# Redesigning a minibinder against the molybdopterin synthase sulfur carrier subunit

The target was a bacterial molybdopterin synthase sulfur carrier subunit.

Target sequence: MRIHIKYLVNIRELTGKKQEYVDFPNSSTLKDFADWLQEQYALVLPSRSIMTLLNGKNWNCYPEKIATKVQDGDEIVLFPPISGG

Starting minibinder sequence: QVEVDDEEARDIARVLINLLEREPPEIRRRVVRVARRAFRRLAGNGFGGMYRRLAGASDEEAARELARWLRAARETGINEDDLILFIREFVRLL

Co-folded model of the target and the binder:
């Protein structure tokens, strides 16, 4: 299955890419994505320095948290935290 | 300094709309605070009215107004330059 990953703002500089499409095995989870991200870019999730949105929703709002399955065509957005200033 | 092009600005706007509409009040307040500061700094660029409107509102009213403005700018394309300018300033203040 293929997912679309977007790296916004300073996250783009950490990865060197604005976005990419990545193929994951069927039944992959957000944990598998986090493991992949760490292997590819040495970025650790969850992180206080990175908001992670699965299909527009913060990943920690899903009932299964990091065990949430990803599906074909899903979008993951990495975005800096908003501290309010 | 982070460079934000038009495509990224549109993606960030979508993220902000989602945060303003789907996240708890604490997150909405954080977004609004940064947005008020961004509009304040852009007041000399024609954003003074937007700043005064958001500054005079409660955090919840400001969140709704900001989401409405972001949606209108994305959907019509008419104020895309204003959207990009706001998003660049918003990002600078994170």
């Amino acid at each position: 299955m293929r997912i679309h990953i977007k790296y916004l703002v300073n996250i783009r500089e950490l990865t060197g890419k604005k976005q990419e499409y990545v193929d994951f095995p069927n039944s992959s989870t957000l944990k598998d994505f986090a493991d992949w991200l760490q292997e590819q870019y040495a970025l650790v999730l969850p992180s206080r320095s990175i908001m992670t949105l699965l299909n527009g929703k913060n990943w920690n709002c899903y009932p299964e948290k990091i065990a949430t399955k990803v599906q074909d065509g899903d979008e993951i957005v990495l975005f800096p935290p908003i501290s309010g200033g | 300094q982070v460079e934000v092009d038009d495509e990224e600005a549109r993606d960030i706007a979508r993220v902000l709309i989602n945060l303003l509409e789907r996240e708890p009040p604490e997150i909405r307040r954080r977004v609004v605070r940064v947005a008020r500061r961004a509009f304040r700094r852009l007041a000399g660029n024609g954003f003074g009215g937007m700043y005064r409107r958001l500054a005079g509102a409660s955090d919840e009213e400001a969140a709704r107004e900001l989401a409405r403005w972001l949606r209108a700018a994305r959907e019509t394309g008419i104020n895309e330059d204003d959207l990009i300018l706001f998003i660049r300033e918003f990002v600078r203040l994170l």

Every structure and every effect on binding described here was predicted by computation, not measured.

## Design 1: L94V

The first replacement shortened the binder's last residue, L94, which rested against the target's I82. It was predicted to be damaging, so the starting design remained the running best.

Valine still reached I82 and also touched the target's P80, so the contacts alone did not explain the decline. Its shorter, branched side chain may have fitted this nonpolar loop less snugly.

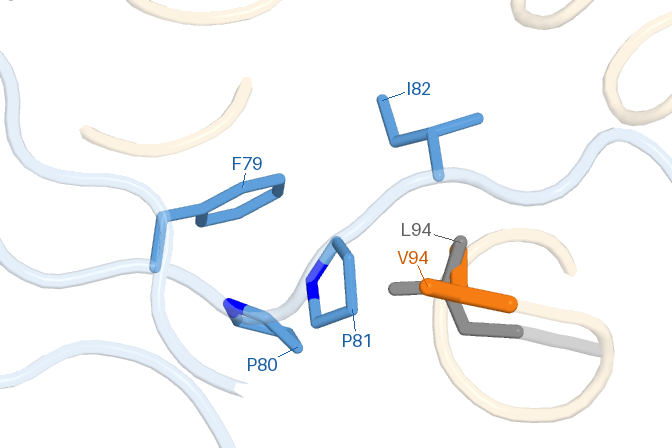
L94V beside target residues F79, P80, P81 and I82, with the old side chain in gray, the new one in orange and the target's residues in blue. The close-ups each come from a single predicted structure, whose polar contacts are dashed; some don't hold up in repeat predictions, and the text doesn't count them.

## Design 2: D11G + L94R

D11, in the binder's first helix, lay against the target's K6 and L8 and formed a salt bridge with K6, while L94 touched the target's I82. Replacing both was predicted to be severely damaging, and the pair was dropped.

Glycine lost the salt bridge and only grazed L8. Arginine met the target's P80 and made backbone hydrogen bonds with S83, but neither it nor the binder's V31 held on to I82. The lost charge pair, the lost nonpolar contacts or glycine's tendency to loosen helices could each have contributed.

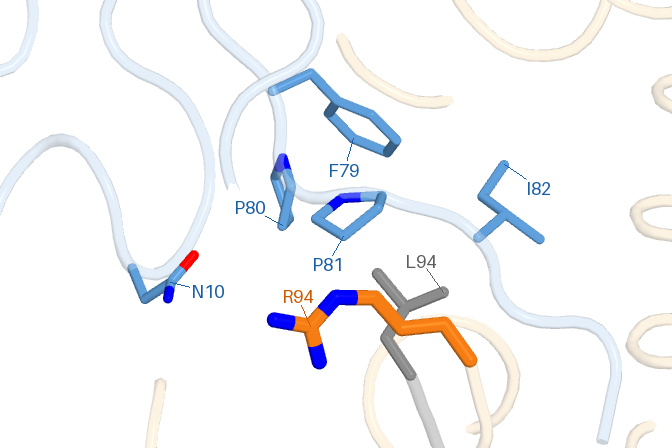
L94R with target residues N10, F79, P80, P81 and I82.

## Design 3: D5N + L16M

The binder's D5, in the loop before the first helix, formed a salt bridge with the target's K18. L16, within that helix, only brushed the target's I82. The prediction for this pair was damaging, and the running best stood.

Asparagine, similar in shape to aspartate but uncharged, scarcely reached K18, and methionine found no lasting partner. The binder's E8 also slipped off the target's L8. The missing salt bridge was a plausible cause, though L16M could have shared the blame.

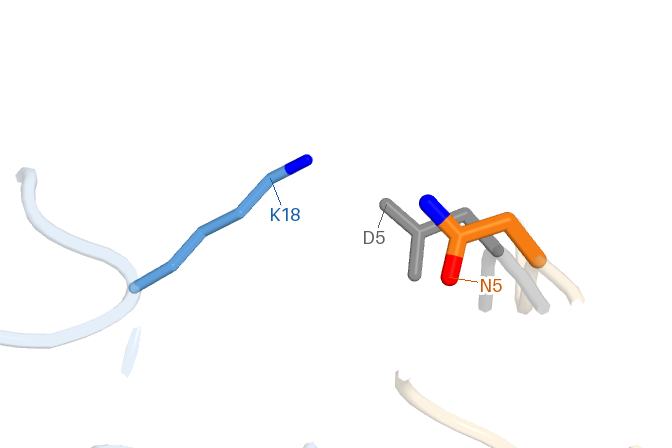
D5N with the target's K18.

## Design 4: D11E

Here the binder's D11, which touched the target's L8 and paired with K6, grew by one carbon while keeping its charge. This was predicted to be advantageous, and the design became the running best.

E11 preserved both contacts, although it came close to the target's like-charged E75. Elsewhere, the binder's V2 gained contact with the target's N10 and E13. Glutamate generally suits helices better than aspartate, and its extra reach may have let it pair with K6 more comfortably.

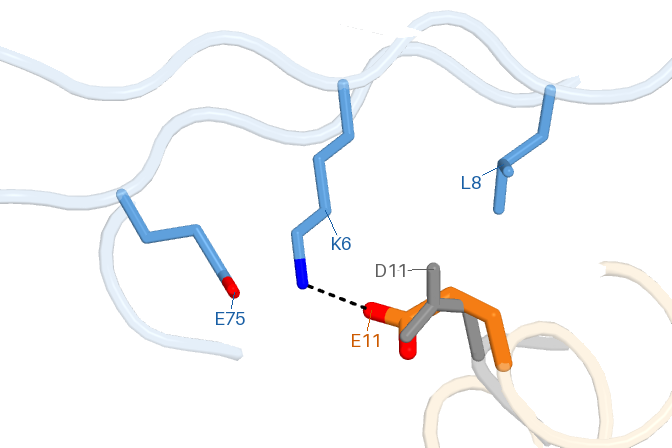
D11E with target residues K6, L8 and E75.

## Design 5: V15M

In the running best, V15 of the binder's first helix sat against F79 on a target strand. Methionine in its place was predicted to be damaging and was not kept.

M15 touched the target's L53 as well as F79, while the binder's E8 lost contact with the target's L8. A long, flexible side chain may have crowded a spot that compact valine already filled.

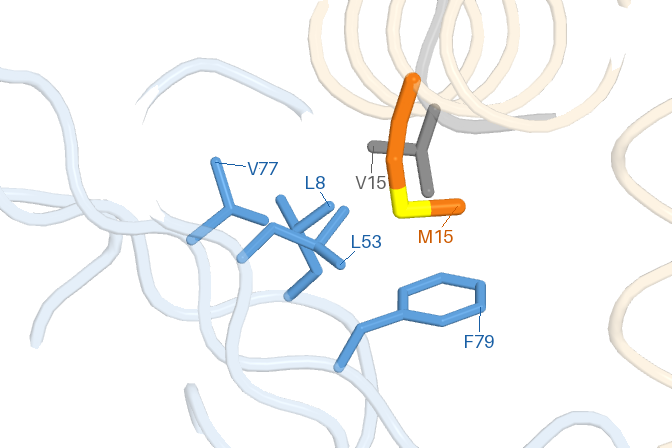
V15M with target residues L8, L53, V77 and F79.

## Design 6: L94A

The binder's terminal L94, by now touching the target's P80 and I82, was trimmed to alanine. The change came out as damaging in the prediction, so leucine stayed.

A94 gave up both partners and merely skimmed the target's S83, and the binder's R30 parted from the target's G84. A methyl group was probably too small to cover this nonpolar patch.

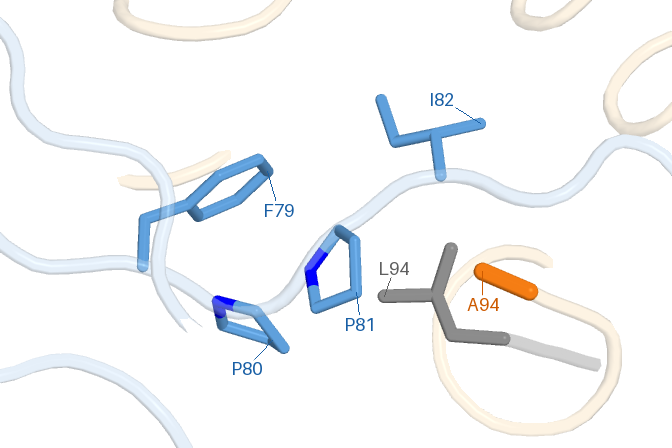
L94A with target residues F79, P80, P81 and I82.

## Design 7: V2D + I12L

V2, in the binder's opening loop, lay against the target's V9, N10 and E13. I12, in the first helix, touched the target's F79. Together the replacements were predicted to be damaging, and neither was carried forward.

D2 made only glancing contact with the target's R12 and E13, and the backbone hydrogen bond between the binder's E3 and R12 disappeared. L12 met the target's L8 and V9 instead of F79, while the binder's L19 shifted from the target's M51 to F79. An acid near E13 may have been unwelcome, but the rearranged helix contacts offered an equally possible explanation.

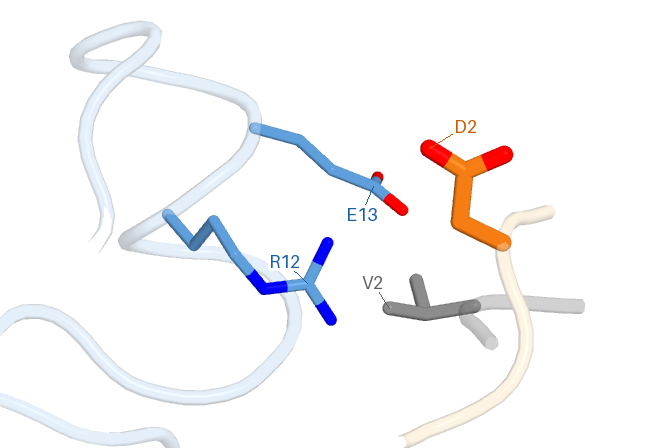
V2D near target residues R12 and E13, with the old binder laid onto the new pose.

## Design 8: E8M

The binder's E8, early in the first helix, touched the target's L8, hydrogen-bonded to the backbone of V9 and formed a salt bridge with R12. Methionine here was predicted to be severely damaging, leaving the running best unchanged.

M8 lay against V9 and R12 but made neither polar interaction. The binder's E3 also lost its hydrogen bond to R12, and its V2 and R33 lost the target's E13 and G84, respectively. The carboxylate probably anchored this end of the binder in a way that a nonpolar chain of similar length could not.

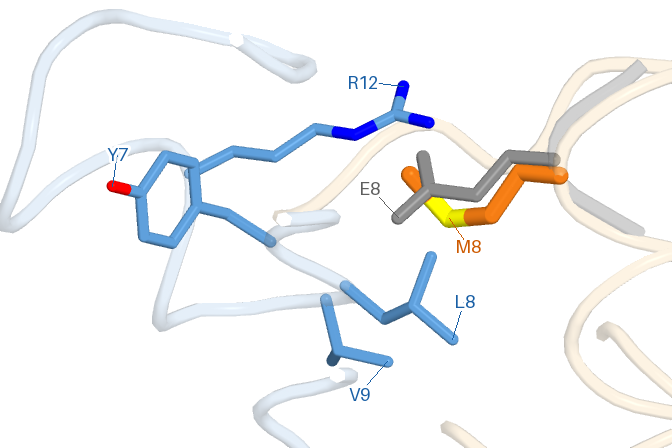
E8M with target residues Y7, L8, V9 and R12.

## Design 9: R14V + R33Q

R14, in the binder's first helix, formed a salt bridge with the target's E75 but also sat near the positive K6. R33, in the second helix, touched the target's G84 and hydrogen-bonded to its backbone. Losing both arginines was predicted to be tolerated, with no clear change, and the running best was retained.

V14 had no stable target contact, and Q33 touched G84 without the hydrogen bond. The binder's E11 was also no longer close to E75. Relief from like-charge repulsion may have offset the lost bonds, or those bonds may have contributed little.

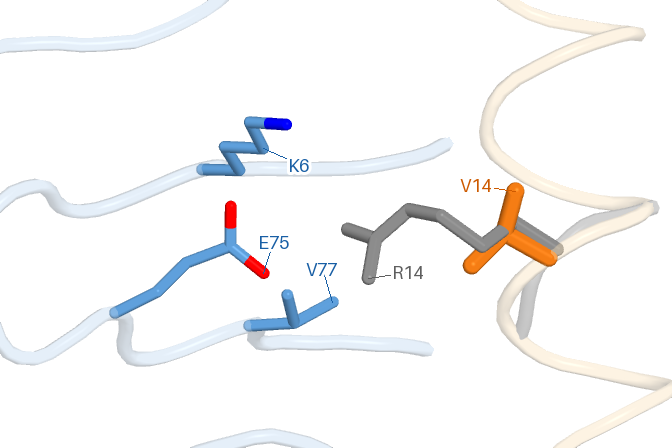
R14V with target residues K6, E75 and V77.

## Design 10: E8K

This replacement reversed the charge of the binder's E8, the partner of the target's L8, V9 backbone and R12. The predicted effect was severely damaging, and glutamate remained.

The complex could not be modelled with confidence, so no new contacts could be assigned. Lysine would presumably have repelled R12 and could not have accepted a backbone hydrogen bond, consistent with a need for the carboxylate.

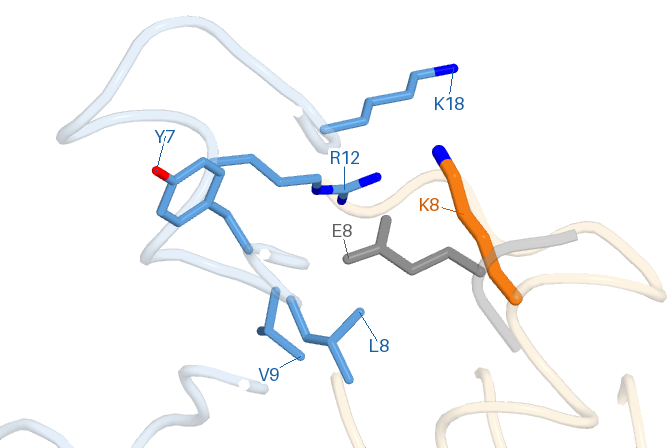
E8K with target residues Y7, L8, V9, R12 and K18.

## Design 11: D5T

The binder's D5, salt-bridged to the target's K18, was replaced on its own. Threonine was predicted to be damaging and was discarded.

T5 made no persistent contact with the target, although the binder's E8 gained some against the target's V9. As with asparagine in design 3, a neutral side chain failed to hold K18, suggesting that the negative charge mattered.

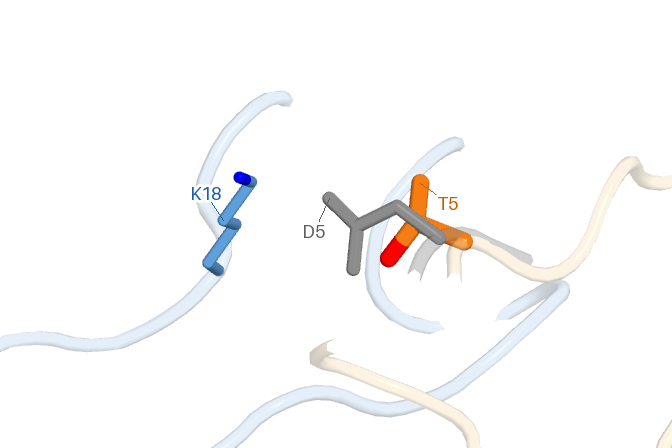
D5T with the target's K18.

## Design 12: L19F + R30W

L19, in the binder's first helix, nestled against the target's M51 and L53. R30, in the second, ran along the target's tail at I82, S83 and G84. Making both aromatic was predicted to be severely damaging, so the running best held.

F19 kept its partners and added the target's F79 and I82, while W30 touched the same residues as arginine had. The binder's V2 and R33 lost the target's N10 and G84, respectively. These contacts did not readily explain so large a decline, though either ring may have been too bulky to sit well.

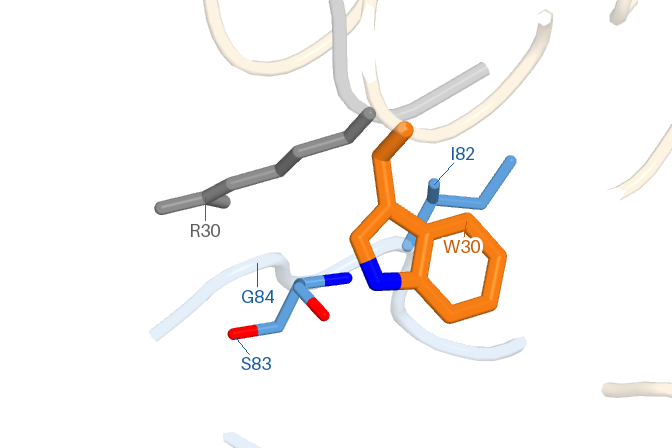
R30W with target residues I82, S83 and G84.

## Design 13: E8Y + R22H

Both replacements fell in the binder's first helix, where E8 engaged the target's L8, V9 and R12, and R22 hydrogen-bonded to the backbone of the target's N55. The combination was severely damaging in the prediction and was set aside.

Y8 kept a hydrogen bond to the V9 backbone and touched R12, but had no charge to pair with it. H22 met the target's K57 instead of N55. The binder's I12 gained the target's L8, while its V2 lost V9, N10 and E13. The result fitted a need for the salt bridge at position 8, although R22H may also have contributed.

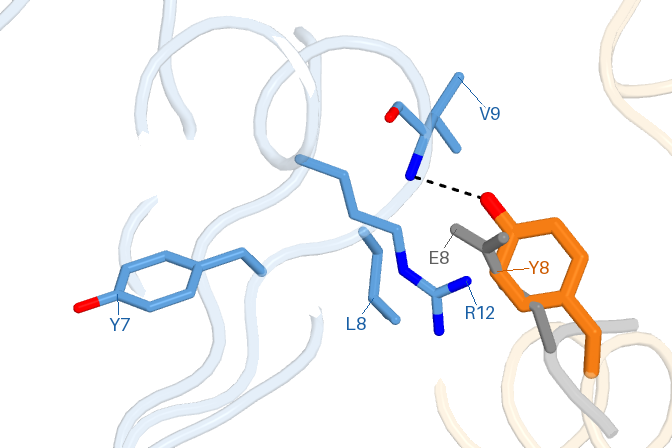
E8Y with target residues Y7, L8, V9 and R12.

## Design 14: L94Y

Tyrosine took the place of the binder's L94, which rested on the target's P80 and I82. It was predicted to be severely damaging, and the running best kept its leucine.

No reliable arrangement of the complex emerged. The ring may have been too large or rigid for the site. With valine and alanine also faring worse, this position seemed to favor leucine's particular size and shape.

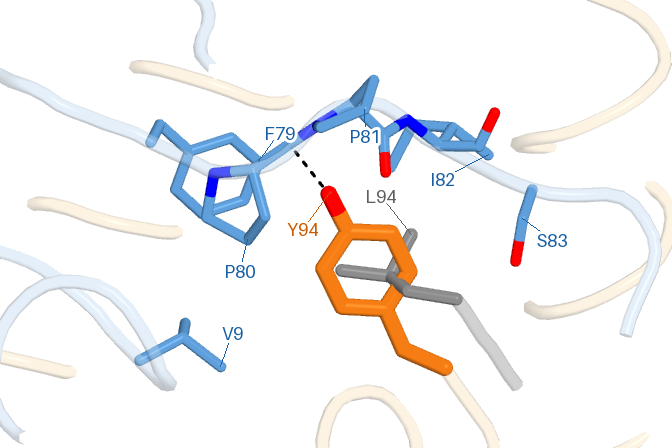
L94Y with target residues V9, F79, P80, P81, I82 and S83.

## Design 15: V2P + I12V

The binder's V2 contacted the target's V9, N10 and E13, and its I12 contacted F79. This pair of replacements was predicted to be advantageous, and both joined D11E in the new running best.

P2 and V12 kept their predecessors' partners. The binder's Q1 gained the target's V9 and N10, while its E8 lost contact with the target's L8. Proline may have stiffened the opening loop in a useful shape, and valine retained the branching near the backbone that leucine lacked in design 7. Neither was tried alone, so the credit could not be divided.

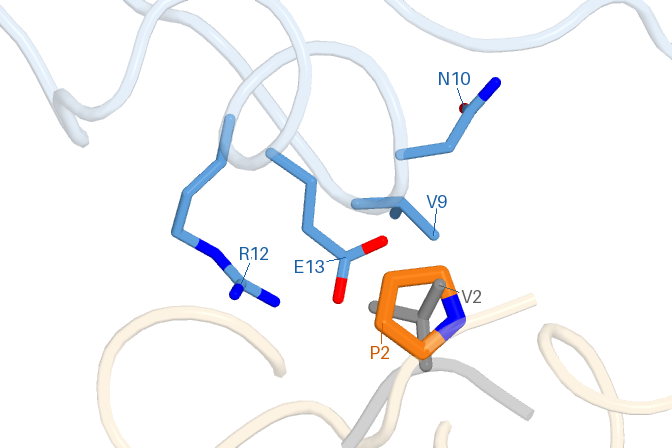
V2P with target residues V9, N10, R12 and E13.

## Design 16: G49A

G49, in the binder's third helix, had no consistent contact with the target. Alanine was predicted to be tolerated, making no clear difference, and was not carried forward.

A49 likewise stayed out of contact, which probably explained why it mattered so little.

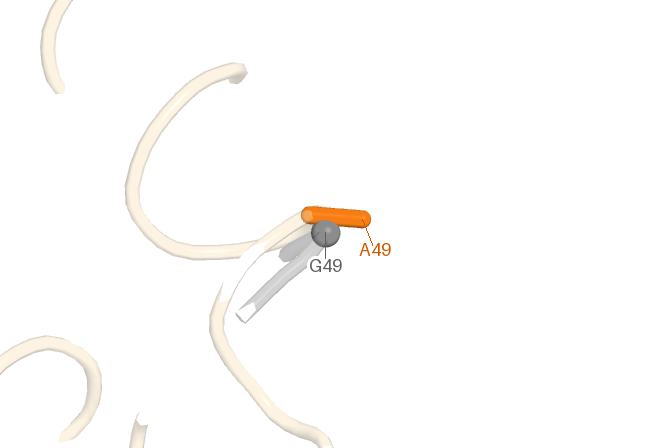
G49A, with no target residue close enough to be drawn.

## What the target wanted from a binder

The best design overall was design 15, carrying V2P + D11E + I12V. It was predicted to bind better than the starting design, with a confidently modelled interface.

Final sequence: QPEVDDEEAREVARVLINLLEREPPEIRRRVVRVARRAFRRLAGNGFGGMYRRLAGASDEEAARELARWLRAARETGINEDDLILFIREFVRLL

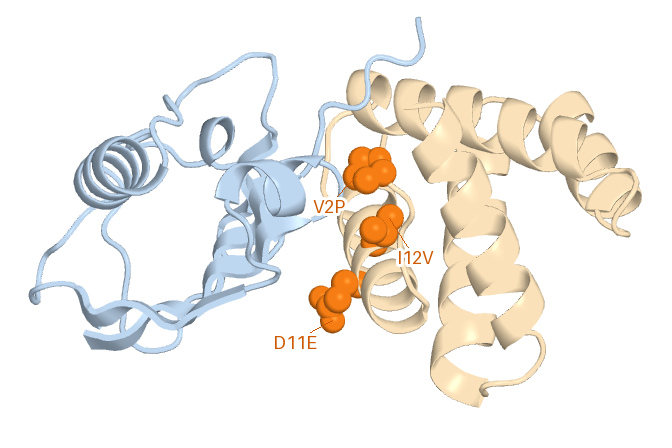
The whole final complex, with the target in pale blue, the binder in pale orange and the side chains that differ from the start as orange spheres.

The predictions favored acidic binder residues facing the target's positive charges: E8 for R12 and the V9 backbone, D5 for K18, and glutamate over aspartate at position 11 for K6. Every design that removed one of these charges fared worse, severely so whenever E8 was lost.

Against the target's nonpolar surface, they favored modest aliphatic side chains on the binder: V12 and V15 around F79 and L53, L19 against M51 and L53, and L94 beside F79 and I82. The binder's P2, favored together with V12, covered the target's V9, N10 and E13, while its second helix lined the target's tail from I82 to G84. The binder's R14 and R33, replaced together, and its distant G49 appeared less demanding.

The predictions argued against neutralizing or reversing the binder's key acids, shrinking or enlarging L94, lengthening V15, or introducing the aromatic pair at positions 19 and 30. Touching more of the target was not enough on its own, and the designs predicted to bind best preserved the charge pairs and the existing fit.